# Side-chain replacements in an antibody Fv directed at a Vibrio DUF5329 protein

The target was a DUF5329 domain-containing protein from Vibrio, possibly a single domain of it: MVKRTLFLCGLMVSQLLLLNHALASPQQEIDHLLTFVESTQCKYERNGTMHNGPEAAAHIKKKADYYADDIESAEDFIAYSATKSMLSGRHYQVHCEGKASVSSEVWLKSELDDFRSR

The starting Fv, numbered sequentially along each chain, was: VH: QVQLQQSGPRLVRPSQTLSLTCAISGDSITSRGIAWSWIRQSPSRGLEWLGRTYYSDRWRNDYAVSVKSRITVNPDTSRNQFTLQLNSVTPEDTALYYCAREKVIDNDYPGYFDYWGQGTLVTVSS VL: QSALTQPASVSGSPGQSITISCTGTSSKRLRLNLGSWYQQHPDKAPKVLLYEVSKRHSGVSSRFSGSKSGNTASLTISGLQAEDQADYHCSSWDRSRGWVFGGGTKLTVL

Modelled complex:
Amino acid sequence: MVKRTLFLCGLMVSQLLLLNHALASPQQEIDHLLTFVESTQCKYERNGTMHNGPEAAAHIKKKADYYADDIESAEDFIAYSATKSMLSGRHYQVHCEGKASVSSEVWLKSELDDFRSR
Amino acid sequence: QVQLQQSGPRLVRPSQTLSLTCAISGDSITSRGIAWSWIRQSPSRGLEWLGRTYYSDRWRNDYAVSVKSRITVNPDTSRNQFTLQLNSVTPEDTALYYCAREKVIDNDYPGYFDYWGQGTLVTVSS
Amino acid sequence: QSALTQPASVSGSPGQSITISCTGTSSKRLRLNLGSWYQQHPDKAPKVLLYEVSKRHSGVSSRFSGSKSGNTASLTISGLQAEDQADYHCSSWDRSRGWVFGGGTKLTVL
């Protein structure tokens, strides 16, 4: 009886987690993107300077706080916080070992699509 | 000890060009995270930001929409100074003109003006 | 017609606290979270007091504090002193216009 009850609770918790992913709020999506950036092994190029994942995530979060009133979706978050420098207009670039560089915008939109398909 | 010293004529005739210079000491005009602005003040308009110049990967300018067609802000790295040119002035351009150093937060966000020149009262009159 | 509205004047007696408001229009382009405050004595250039709403610039007394609620930023001066008599300007970044300033508030110390 105990093993069957634990098995059913485990399935209910797993199904609730899947339902939460399928119904992810904009904030849940934004939090995922920030974690994705923070944990990256790629180099994040901003105005010609290379940054690691933690530095990039901290900067993006600070920009999101500045643009909070404009950010209603994960797409807004990417556009306002993780696409280009306000000072120079230069688009941020991501350099992963063994791959061609890609803009931060494209990189994060791809991860957002992956997150949404889980 | 950053200091901004202004110079330039105090009387300009309508339709002429207003030109002012701001000399910088205690800092470099190419300092990263810094923008160099012109701001004017009048009784009718209060403080009004006009534009800025700054160095990032190249020299860049941003100008207020109200004056964009008439303004130029130029750096002079050899003299460590920057200039304001405002073309085709009218009496409504009469104001106290300031240059100011703008600190840019984290080299990417608008910040604040921490050092100001002494001000130059420019009168536009025939 | 500033995008930032301040009262034309405020007054207080020495030792009191006063608050100066700075209300933005409803435009989402105006970034009050980047707001700053400047003190200007007669015949002097403005001097920065606060930036990013509430951060004090180096050397500014803790008697000066700032806050934001909705579209309104506030400067509070506690323990009012005679030398606080000055004009006070708020400013903020607008994504389409650049820096914008409020019309200014004349503080009189009674």

Every structure was predicted, and every statement about binding was inferred from those predictions rather than measured.

## The heavy-chain loops around L87 and K63

Step 1 made the replacements H:Y54F and H:S56I in the heavy chain and L:R95D in the light chain (target residues carry no prefix). H:Y54 had rested on L87 and hydrogen-bonded to its backbone, H:S56 had grazed S88, and L:R95 had lain against Y67 and Y80. Predicted affinity increased greatly, and the variant became the current lead. H:F54 stayed on L87 without the hydrogen bond, H:I56 covered N47, L87 and S88, and L:D95 only brushed Y67 and M86. CDR-H3 also gained contacts with R46 and N47. A closer fit to these target loops may have contributed, but no single replacement could be credited.

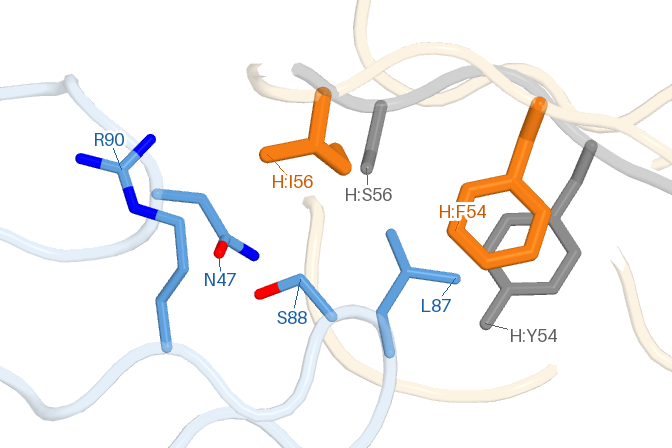
H:S56I and H:Y54F beside N47, L87, S88 and R90, with old side chains in gray, new ones in orange and target residues in blue. Here and below, any dashes link polar atoms that lie close in one sampled model; some don't hold up in repeat predictions, and the text doesn't count them.

Step 2 combined H:R52K, H:D108P and H:Y109F. H:R52 had just reached L87, while H:Y109 had lain along H59, K62 and K63, bonded to the H59 backbone. H:D108 had formed a salt bridge with K63, hydrogen bonds with H59, S85 and Y92, and a main-chain bond with L87, besides touching R46. By the model, the variant was far less likely to bind. It could not be placed reliably on the target. Proline has neither a carboxylate nor a backbone NH, which made H:D108P a plausible cause.

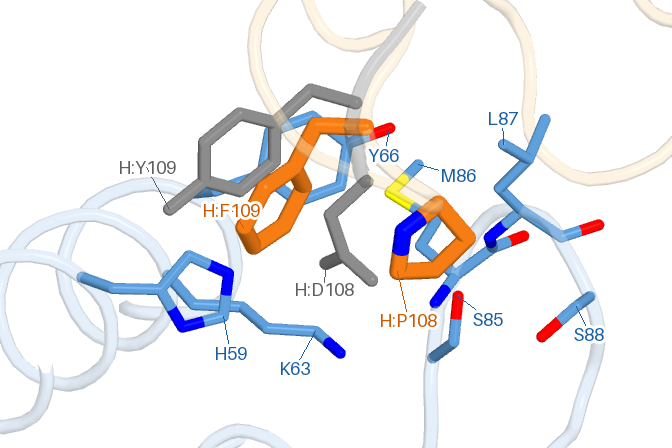
H:D108P and H:Y109F laid onto the earlier design's pose, near H59, K63, Y66, S85 and L87.

In step 3, H:R32L and H:D106Q accompanied L:D95F. H:R32 had hydrogen-bonded to T49 and the N47 backbone, H:D106 had paired with K62 and bonded through its backbone to R46, and L:D95 had skimmed Y67 and M86. The predicted effect was strongly negative. No dependable complex emerged, so the loss of the charge facing K62 remained only a possible explanation.

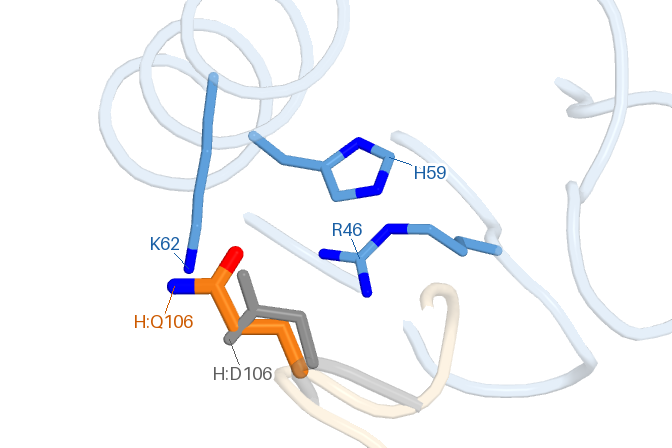
H:D106Q superimposed on the earlier design's pose, with R46, H59 and K62.

Step 4 introduced H:Y109P alone, replacing the tyrosine that lay along H59, K62 and K63. Predicted affinity decreased sharply. The proline touched Y66 instead, and its neighbours lost the H:D106 salt bridge to K62, the H:N107 backbone bond to N47 and the H:D108 contact with R46. Its short, constrained ring probably both uncovered the target helix and distorted CDR-H3.

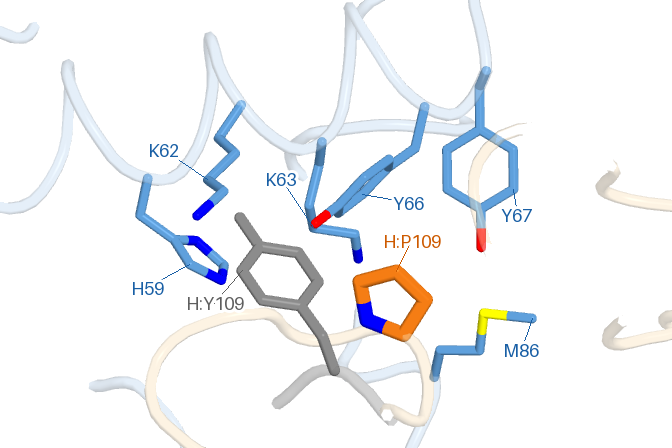
H:Y109P among H59, K62, K63, Y66 and M86.

## The N47 loop and the helix facing CDR-H3

Step 5, H:R32T, exchanged the arginine that bonded to T49 and the N47 backbone. Predicted affinity was essentially unchanged, and the current lead was kept. Threonine made no lasting contact, suggesting that the arginine's hydrogen bonds added little, as often happens when water can substitute for them.

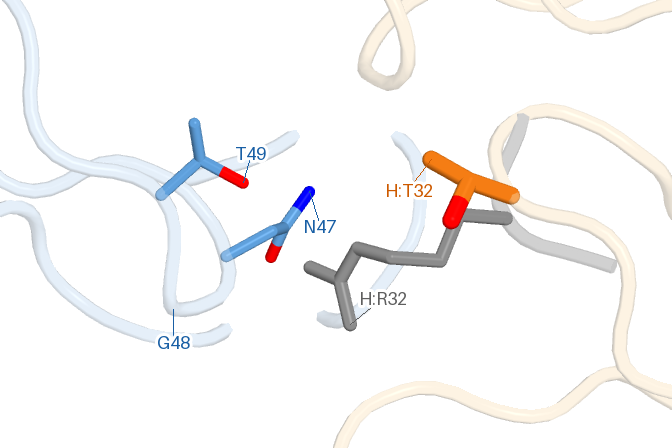
H:R32T opposite N47, G48 and T49.

In step 6, H:D108E lengthened the acidic side chain that engaged H59, K63, S85 and Y92. The predicted effect was about neutral, and aspartate was retained. Glutamate preserved the K63 salt bridge and the bonds to S85, Y92 and L87, while trading contacts with R46 and H59 for contacts with M86. The site apparently tolerated extra length when a carboxylate still reached the lysine and the nearby hydroxyl groups.

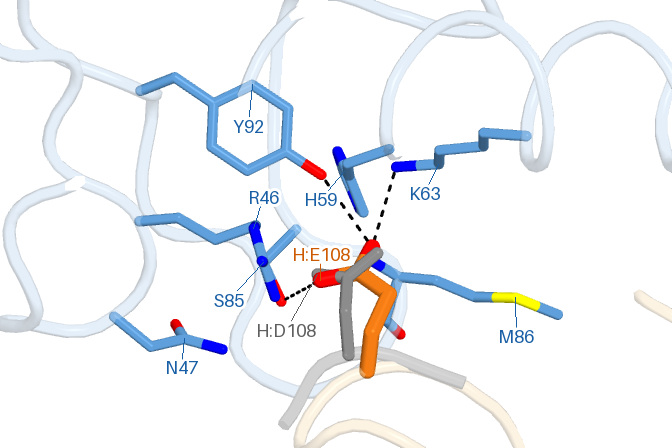
H:D108E surrounded by R46, H59, K63, S85, M86 and Y92.

Step 7 made H:Y109M, at the tyrosine that covered H59, K62 and K63 and bonded to the H59 backbone. This replacement was expected to enhance affinity, and it entered the current lead. Methionine gave up the hydrogen bond but kept the helix contacts and also reached M86, while H:N107 gained bonds to T49 and the R46 backbone. A flexible, uncharged chain probably fitted well between M86 and the hydrocarbon stems of the lysines.

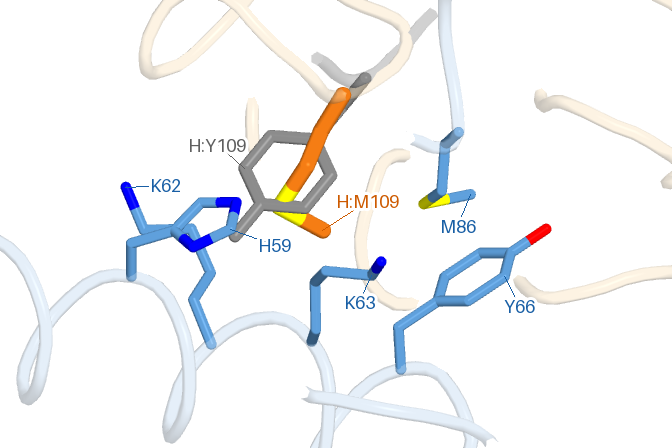
H:Y109M with H59, K62, K63, Y66 and M86.

## CDR-H3 and the light chain near Y66 and Y67

Step 8 brought together H:I105L, H:D108S and L:R31T. H:I105 had made glancing contact with K62, H:D108 had held its polar network around K63, and L:R31 had leaned on Y66 and Y67 while pairing with D70. The set was expected to hurt binding severely. No trustworthy binding position was found. Removing the charged partners of both K63 and D70 was a likely reason, although their shares could not be separated.

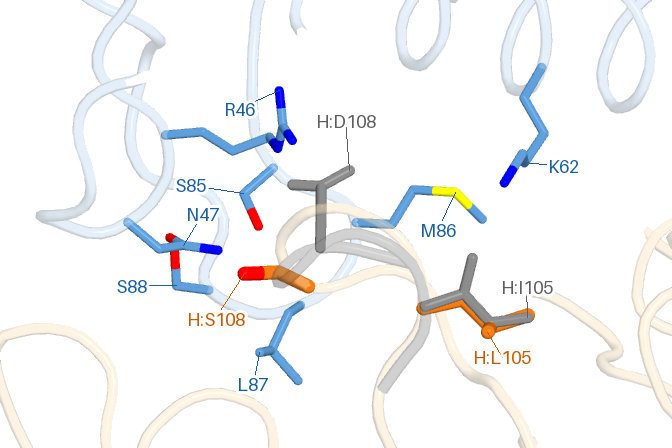
H:D108S and H:I105L placed on the earlier design's pose, near R46, N47, K62, S85 and M86.

Step 9 comprised H:N107H, H:P110M and L:R31Y. H:N107 had hydrogen-bonded with R46, N47 and T49, H:P110 had sat against M86, and L:R31 had engaged Y66, Y67 and D70. A large decrease in predicted affinity followed. The histidine found no stable partner, the methionine touched M86 and L87, and the tyrosine met Y67, Y80 and M86. The Fv shifted, and H:R60 lost its hold on S88. The new packing seemingly could not compensate for the lost polar contacts.

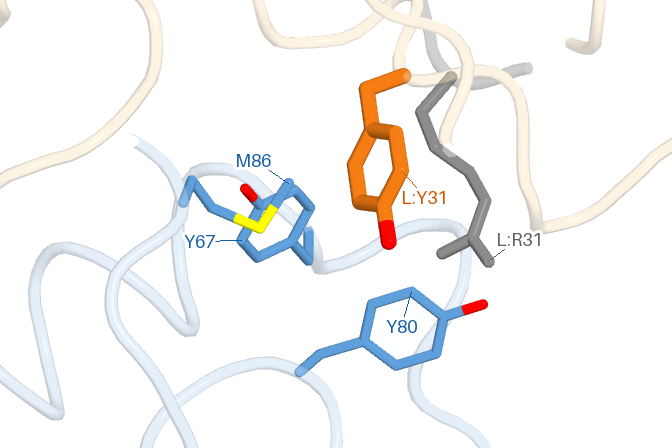
L:R31Y near Y67, Y80 and M86, with the old binder laid onto the new pose.

## CDR-H2 and CDR-H3 along the loop from S85 to Y92

In step 10 the replacements were H:R60Q, H:D108Y and L:D95H. H:R60 had touched S88 and bonded to its backbone, close to the like-charged R90. H:D108 had linked H59, K63, S85 and Y92, and L:D95 had lightly met Y66, Y67 and M86. The model rated this variant much less likely to bind and gave it no reliable placement. A bulky, neutral ring was probably a poor substitute for the carboxylate at H:108.

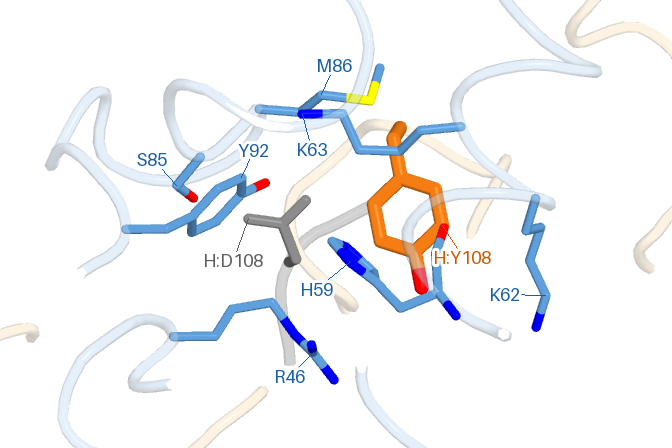
H:D108Y overlaid on the earlier design's pose, among R46, H59, K63, S85 and Y92.

Step 11 joined H:I56A with L:W93F and L:R97I. H:I56 had covered N47, L87 and S88, the L:W93 backbone had bonded to Y66, and L:R97 had lacked a consistent partner. These changes were expected to reduce affinity and were not adopted. Alanine only grazed S88, neither new light-chain residue held a contact, and H:N107 lost its bonds to R46 and T49. Losses on either chain could have accounted for the result.

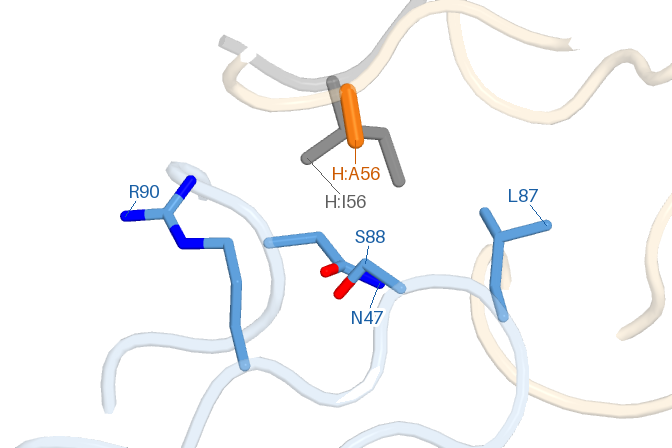
H:I56A facing N47, L87, S88 and R90.

Step 12 applied H:F54Y, H:D106K and H:D108I. H:F54 had rested on L87, and the aspartates had paired with K62 and K63, respectively, among their other contacts. The predicted effect was heavily negative. The complex could not be modelled with confidence, plausibly because a lysine and a hydrophobic residue had replaced the acids facing a positively charged stretch of helix.

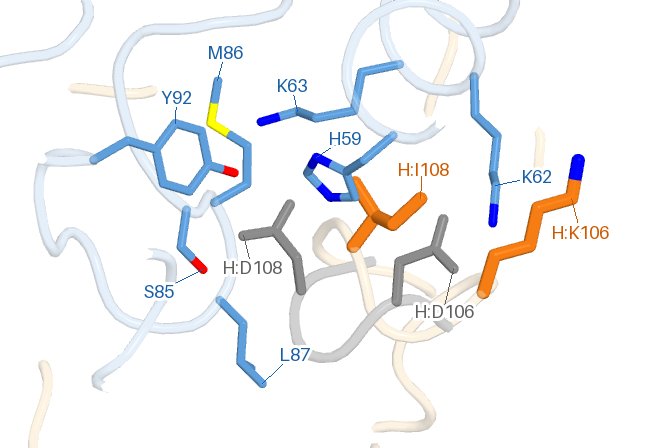
H:D108I and H:D106K with H59, K62, K63, S85 and Y92.

Step 13 consisted of H:R60D, H:I105V and H:D108P. H:R60 had held S88, H:I105 had brushed K62, and H:D108 had connected K63 with the S85 loop. Predicted affinity fell steeply. H:D60 formed a salt bridge with R90, but the Fv moved, H:V105 made no regular contact, and H:P108 lay against K62 and Y66 with none of the aspartate's bonds. The loss of that network probably outweighed the new charge pair.

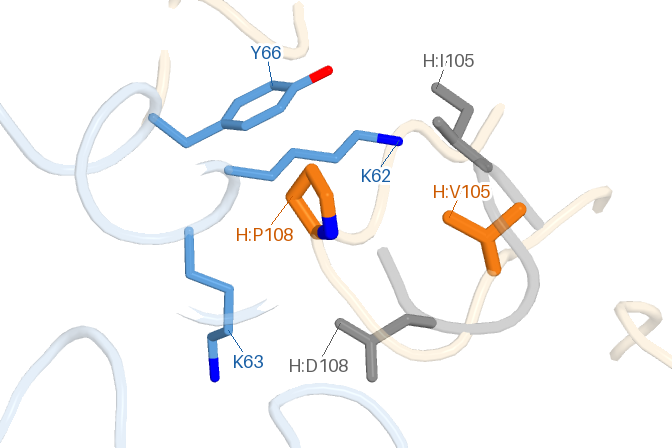
H:D108P and H:I105V near K62, K63 and Y66, with the old binder laid onto the new pose.

Step 14 made H:A35V, H:I56L and H:M109R. H:A35 had had no persistent contact, H:I56 had spanned N47, L87 and S88, and H:M109 had nestled against H59, K62, K63 and M86. Together they were expected to reduce affinity greatly. Valine just reached L87, leucine retained only N47, and arginine made faint contact with H59, K62 and M86. A positive charge beside K62 and K63, coupled with poorer packing, offered a likely explanation.

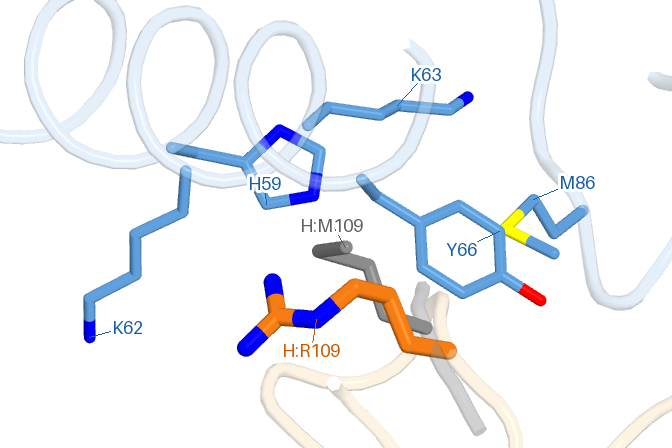
H:M109R beside H59, K62, K63, Y66 and M86.

Step 15 grouped H:A35V with H:I56S and H:K103Q. Of the old residues, only H:I56 had consistently touched the target, at N47, L87 and S88. The variant was more likely to bind, by the model, and became the current lead. The restored serine hydrogen-bonded to R90, H:V35 brushed L87, H:Q103 had no stable contact, and H:F54 extended onto S88. Isoleucine at H:56 was thus dispensable in this setting. Removing a lysine near a basic surface may also have helped, though the contacts did not establish this.

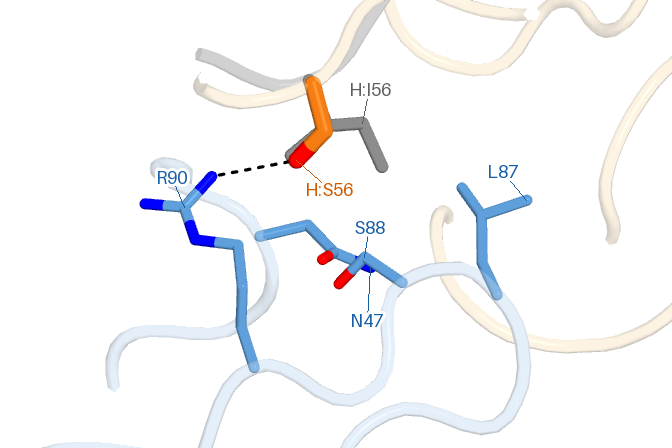
H:I56S next to N47, L87, S88 and R90.

## The resulting interface

The design from step 15 was the best overall, with a predicted affinity far above that of the start. It carried H:A35V, H:Y54F, H:K103Q, H:Y109M and L:R95D.

Its sequence was: VH: QVQLQQSGPRLVRPSQTLSLTCAISGDSITSRGIVWSWIRQSPSRGLEWLGRTFYSDRWRNDYAVSVKSRITVNPDTSRNQFTLQLNSVTPEDTALYYCAREQVIDNDMPGYFDYWGQGTLVTVSS VL: QSALTQPASVSGSPGQSITISCTGTSSKRLRLNLGSWYQQHPDKAPKVLLYEVSKRHSGVSSRFSGSKSGNTASLTISGLQAEDQADYHCSSWDDSRGWVFGGGTKLTVL

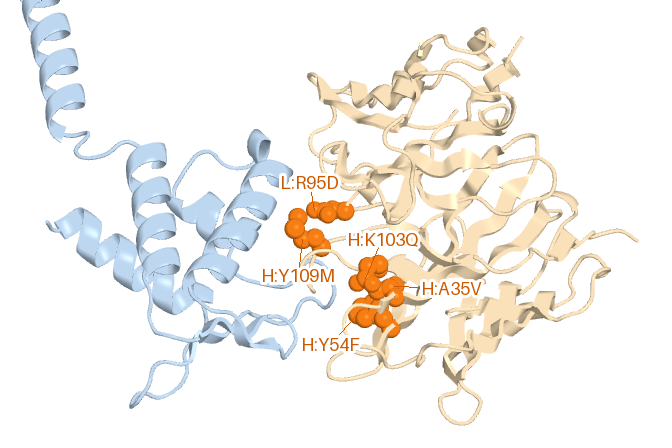
The whole final complex, with the target in pale blue, the binder in pale orange and the side chains that differ from the start as orange spheres.

The predictions favored an interface centred on CDR-H3, with a carboxylate at H:108 reaching K63, S85 and Y92. Aspartate and glutamate served about equally, whereas every variant lacking an acid there fared far worse, although each also carried other replacements. At H:109 they favored a long, uncharged side chain against H59, K62, K63 and M86, with methionine ahead of tyrosine. Combined replacements gave weaker support for keeping H:D106 opposite K62, H:N107 beside N47 and L:R31 opposite D70.

Around this centre, the preferred design met M86 and L87 with the nonpolar H:F54, H:V104 and H:P110, met R90 with the polar H:S56 and acidic H:D57, and laid CDR-L1 against Y66. H:32 accepted threonine despite the lost hydrogen bonds. The predictions argued against proline at H:108 or H:109, against new positive charges at H:106 or H:109, and against giving up the central polar network for an extra contact elsewhere.